# Editing a minibinder against a DUF465 protein

The target is a DUF465 domain-containing protein from Deltaproteobacteria bacterium RBG_13_65_10, possibly just one domain of it.

Target: MDAKDEALIAEVAKENEELKKLWEEHLEYKRKIGNLDGRPYLTAEQEIERKRLQKYKLAGKDRIEEIVRPYRQ

Starting binder: SLLEKVKKLFKVKDDKEFEKILKEILKEAKELKKNGEIPDYVRELFKGQKEFIEKIDDNAPRKLIELADDVREILNEMYMIYMEQQNQ

Predicted complex (target, then binder):
Amino acid sequence: MDAKDEALIAEVAKENEELKKLWEEHLEYKRKIGNLDGRPYLTAEQEIERKRLQKYKLAGKDRIEEIVRPYRQ
Amino acid sequence: SLLEKVKKLFKVKDDKEFEKILKEILKEAKELKKNGEIPDYVRELFKGQKEFIEKIDDNAPRKLIELADDVREILNEMYMIYMEQQNQ
């Protein structure tokens, strides 16, 4: 999400607890994936974990987009 | 070459051209892996992985993210095979 979307998310999250929680989870998934991607390579077990994290991140992003869409002009 | 295509990803700005190159990389990497032909430049391919992964982010279409993840995974597998061959 670009800087414009992130500013909108931050503003809406002040009044929407679901969005606030989803955004915090999104940042945590992004951090965990980034940690894995910083390794020289991933083991098979780490590849499974990365797939799981990416699945959850994308699902959360879909919900975030649904919440934020009405606020876009 | 496969290496040249990976390097091109860093410079491409159009999503459709980016997707096209990713598909070509995936096809070529699958063929090389299937044939057991791990090129000596696989290390350079893997080093370039981080840059094009960072280009694919939260704003990219779902299908493009999934395609990039497939490419990342196969390059990781090829790197693992390369490392095993170097230890023999």

The site on the target combines a largely charged helical surface, including K30, E47, R50, K51, Q54, K57, L58, K61 and D62, with the N-terminus and a loop at R39–L42. The 88-residue binder meets it mainly through helix 4 and the preceding loop.

Every structure and outcome here is computed, and none is measured. Each trial edits the reference, meaning the best binder so far.

## Trial 1

Problem: What does K23E/N59D/E73Q/M83R do to the starting binder?

Solution: It ranks higher and becomes the reference. On helix 4, Q73 gives up a salt bridge to target K51 but removes a like charge beside target E47, while R83 gains a hydrogen bond and packing with target Y41. Either could help. Binder D59 keeps its backbone hydrogen bonds to target M1 and D2, despite sharing D2's charge, and E23 makes no lasting contact.

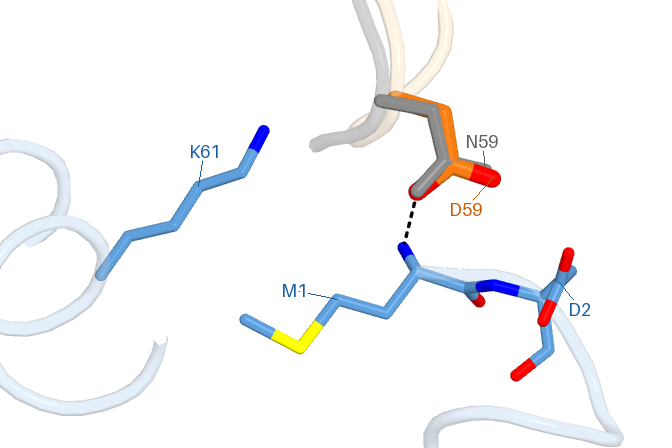
N59D near target M1, D2 and K61, with the old side chain gray, the new one orange and target residues blue. These views use one predicted model apiece and draw its polar contacts as dashes; a bond that most other predictions lack is treated as absent in the text.

## Trial 2

Problem: How does F46I/D58G/E66Q/M80F fare?

Solution: It ranks far lower, with no reliable binding mode. Glycine cannot make the salt bridges from binder loop residue D58 to target K30 and K57, a plausible cost. However, binder F46 and M80, both against target Y41, change too.

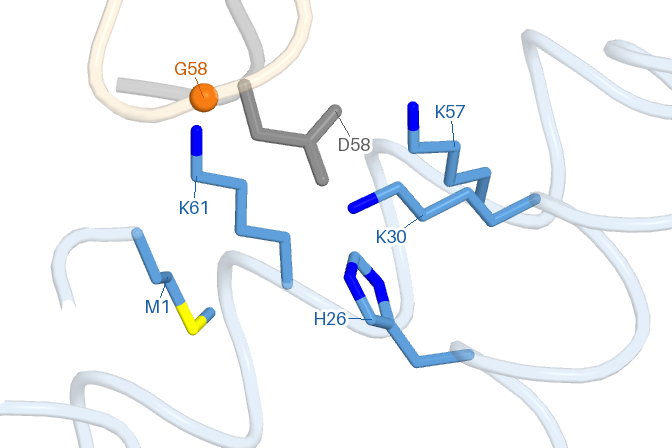
D58G near target H26, K30, K57 and K61.

## Trial 3

Problem: What follows from K50Y/N76M/Y79W?

Solution: A large predicted loss, and the binder's placement becomes uncertain. In the reference, binder K50 hydrogen-bonds to the backbone of target R39, and binder N76 to target E47 and the L42 backbone. Methionine cannot replace those amide bonds, and tryptophan may crowd target Y41.

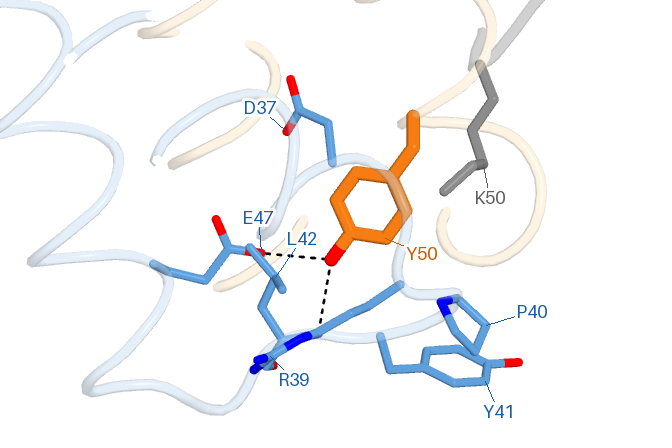
K50Y near target D37, R39, P40 and Y41.

## Trial 4

Problem: Where does D58E/E66L/D69Y rank?

Solution: Far lower, without a dependable docking. Binder D69, on helix 4, forms a salt bridge with target R50 and a hydrogen bond with target Q54. Tyrosine removes that charge and adds bulk. Binder E58 stays acidic, but its extra length may misplace the carboxylate.

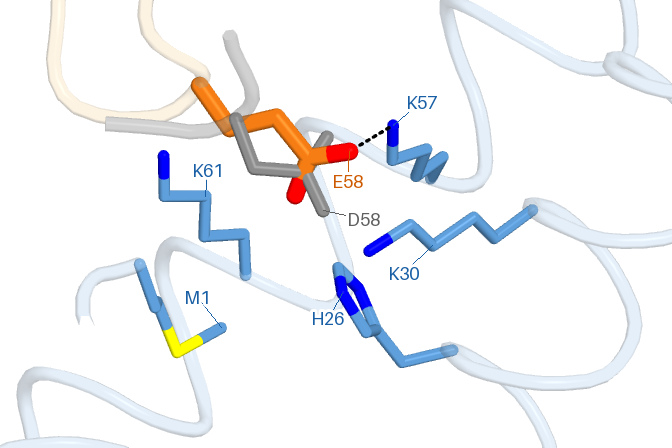
D58E near target H26, K30, K57 and K61.

## Trial 5

Problem: What is the effect of F46Y/D69S/R83E?

Solution: Computed binding goes down sharply, and no convincing complex emerges. Serine cannot supply a salt bridge to target R50, which may matter. The other edits alter two binder residues touching target Y41, so the cause stays open.

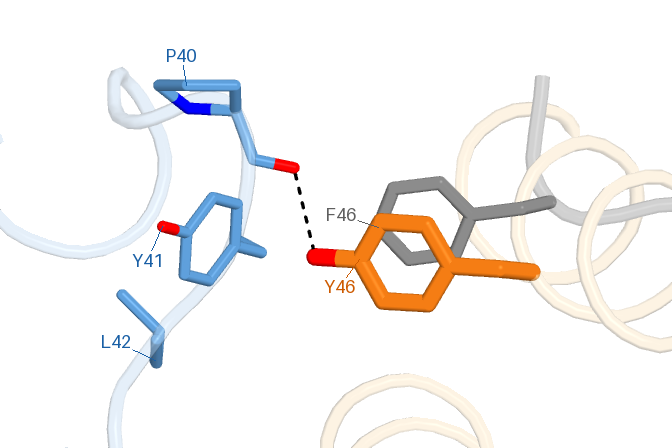
F46Y near target P40, Y41 and L42.

## Trial 6

Problem: How does helix 4 respond to R62I/Y79A/R83I?

Solution: Predicted affinity is much lower. Binder R62 lies against target L58 and pairs with target D62, whereas isoleucine only grazes them. Binder A79 and I83 still touch target Y41, but R83's hydrogen bond is gone, as is binder D58's bridge to target K30. The lost polar contacts probably contribute.

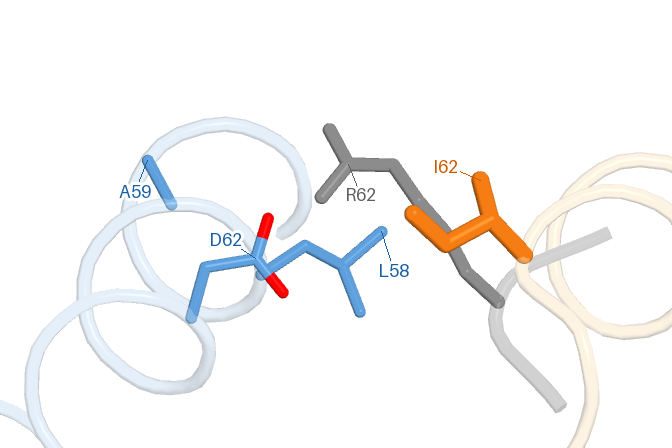
R62I near target L58, A59 and D62.

## Trial 7

Problem: What happens with two glycines, F46G/M80G?

Solution: Computed binding goes up, and both edits enter the reference. Binder position 46 loses contact with target P40 and Y41, and position 80 nearly leaves Y41. Binder N76 shifts its packing from target E47 to Y41. Less bulk may let the target loop settle differently, though the contacts do not establish why this helps.

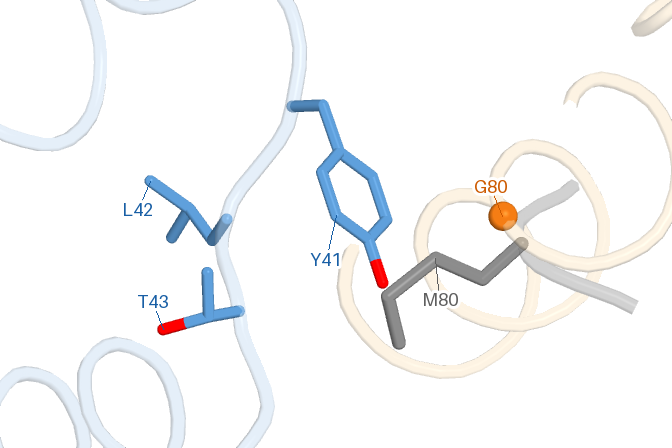
M80G near target Y41, L42 and T43.

## Trial 8

Problem: What comes of K50E/D69A/R72K/Y79A?

Solution: The variant ranks far lower and cannot be placed reliably. Alanines remove binder D69's bonds to target R50 and Q54, and binder Y79's ring from target P40 and Y41. Lysine keeps the charge that binder R72 offers target E47, but changes its geometry. Any of these could hurt.

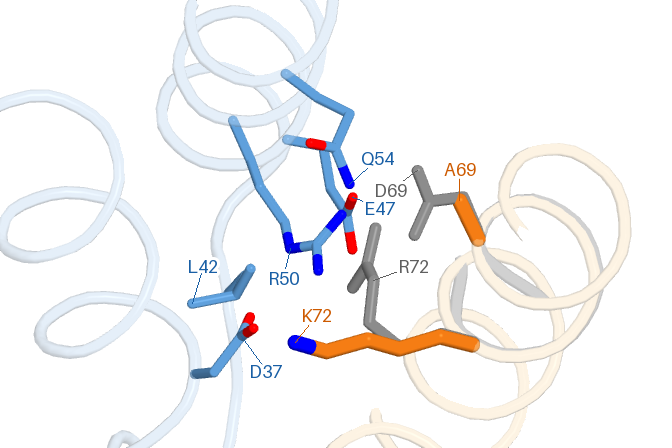
R72K and D69A laid onto the earlier design's pose, near target E47, R50 and Q54.

## Trial 9

Problem: How does helix 3 take K47M/I53V/K55N?

Solution: The ranking is essentially unchanged, so the reference stays. Binder M47 skims target P40 as lysine does, V53 preserves the packing on target D37, and position 55 remains out of steady contact. Similar contacts fit a similar result.

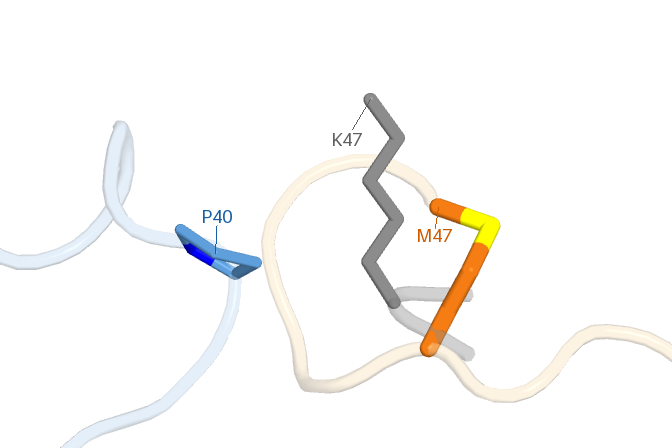
K47M near target P40.

## Trial 10

Problem: What about K47M/Y79F?

Solution: The predicted loss is large, with no trustworthy binding mode. K47M is tolerated in trial 9, and Y79F removes only a hydroxyl from the ring against target P40 and Y41. The contacts do not explain the drop.

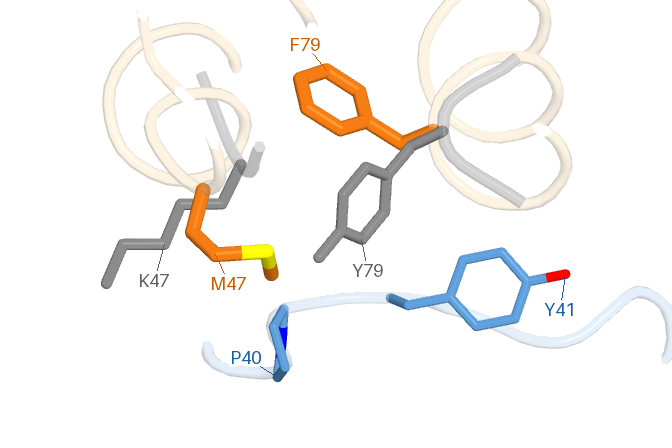
Y79F and K47M laid onto the earlier design's pose, near target P40 and Y41.

## Trial 11

Problem: How does K50R/D59G/R62L/D69N compare with the reference?

Solution: It ranks far lower, its position unresolved. Three salt bridges lose their binder charge: D59 to target K61, R62 to target D62, and D69 to target R50. Neutralizing them together probably suits this charged surface poorly.

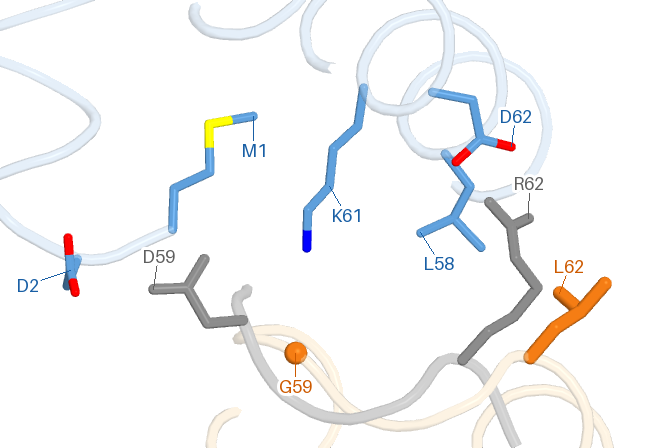
D59G and R62L near target M1, L58, K61 and D62.

## Trial 12

Problem: What do two leucines on helix 4, I65L/Q73L, bring?

Solution: A large predicted loss, and an uncertain complex. Binder Q73 rests against target E47 and hydrogen-bonds to target K51, so leucine would put a nonpolar group beside two charges. Binder I65 only brushes target Q54 and L58, but its replacement may also matter.

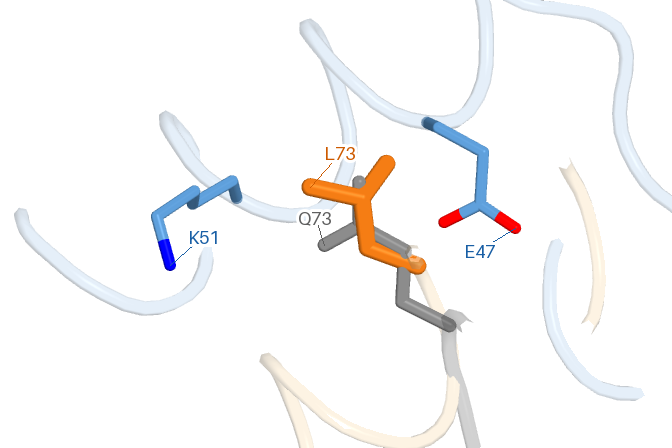
Q73L near target E47 and K51.

## Trial 13

Problem: What does D58W/D59V do in the binder's loop?

Solution: Predicted affinity is far lower. Tryptophan packs against target M1, H26, K61 and I64, but the salt bridges to target K30 and K57 vanish. Valine loses the hydrogen bond to target M1 and the bridge to K61. New packing apparently cannot replace this polar network.

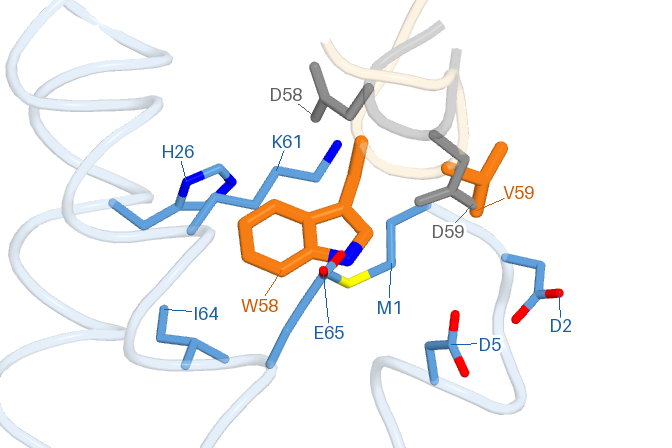
D58W and D59V near target M1, H26, K61 and I64.

## Trial 14

Problem: How does R62F/Y79M/R83W perform?

Solution: Computed binding goes down steeply, leaving no credible docking. Phenylalanine could cover target L58 but cannot pair with target D62. Both other edits reshape the packing on target Y41, so R62F cannot be singled out.

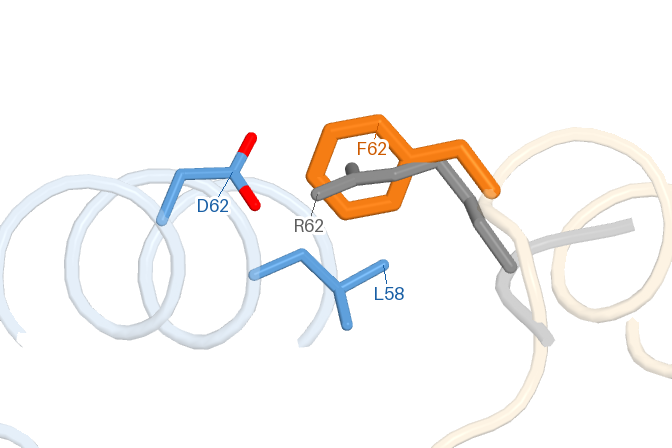
R62F near target L58 and D62.

## Trial 15

Problem: What results from K8E/Q49I/Y79F?

Solution: A predicted gain, and all three edits join the reference. Binder F79 keeps the packing on target P40 and Y41, while positions 8 and 49 make no lasting target contact. Binder K50 gains hydrogen bonds to the backbone of target D37 and R39, which may help. Since Y79F also appears in trial 10's large loss, its companions evidently matter.

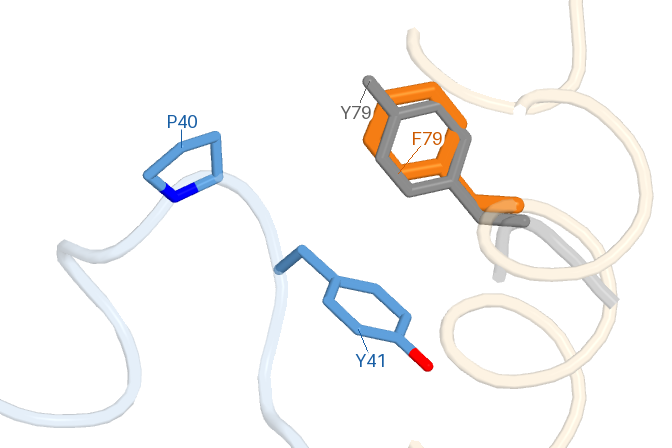
Y79F near target P40 and Y41.

## Trial 16

Problem: Where does D58A/D69E/R83A land?

Solution: It ranks far lower, with no reliable placement. Alanines remove binder D58's side-chain bonds to target H26, K30 and K57, and shorten the side chain at 83 that lies against target Y41. Binder E69 keeps its charge but may overreach target R50 and Q54.

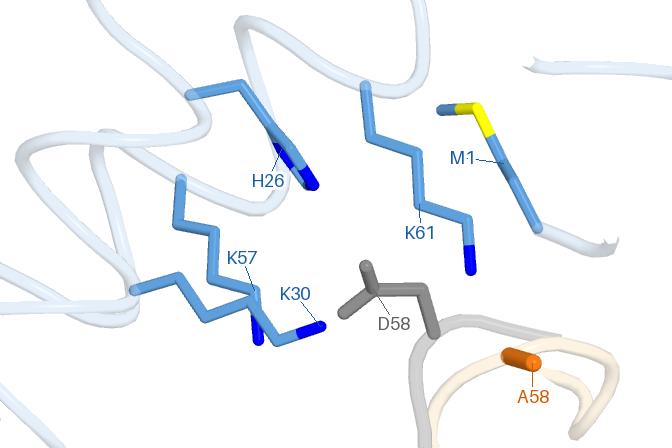
D58A near target H26, K30, K57 and K61.

## What this target wants

The best design, from trial 15, carries K8E/K23E/F46G/Q49I/N59D/E73Q/Y79F/M80G/M83R. It ranks far higher than the start, with a confidently predicted interface.

Final binder: SLLEKVKELFKVKDDKEFEKILEEILKEAKELKKNGEIPDYVRELGKGIKEFIEKIDDDAPRKLIELADDVRQILNEMFGIYREQQNQ

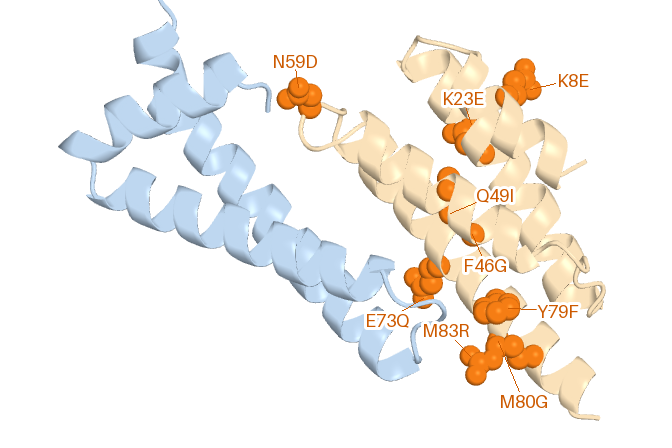
The final complex, target pale blue and binder pale orange, with side chains that differ from the start as orange spheres.

The predictions favor matched charges, though every trial combines edits and none isolates one position. Binder D58 supplies a short acid to target K30 and K57, and binder D69 does so for target R50. Binder R62 pairs with target D62 while packing on L58 alongside binder I65, and binder R72 pairs with target E47. Every variant altering binder 58, 62 or 69 ranks far lower.

Polar side chains complete the network: binder Q73 at target E47 and K51, binder N76 at target L42 and E47, binder D59 at target M1, and binder K50 along the target loop's backbone. Around target P40 and Y41, the predictions favor an aromatic ring at binder 79 and arginine at 83, with glycines together at 46 and 80.

They disfavor trading the interface's salt bridges and hydrogen bonds for hydrophobic bulk, and give no support to lengthening the aspartates at binder 58 and 69.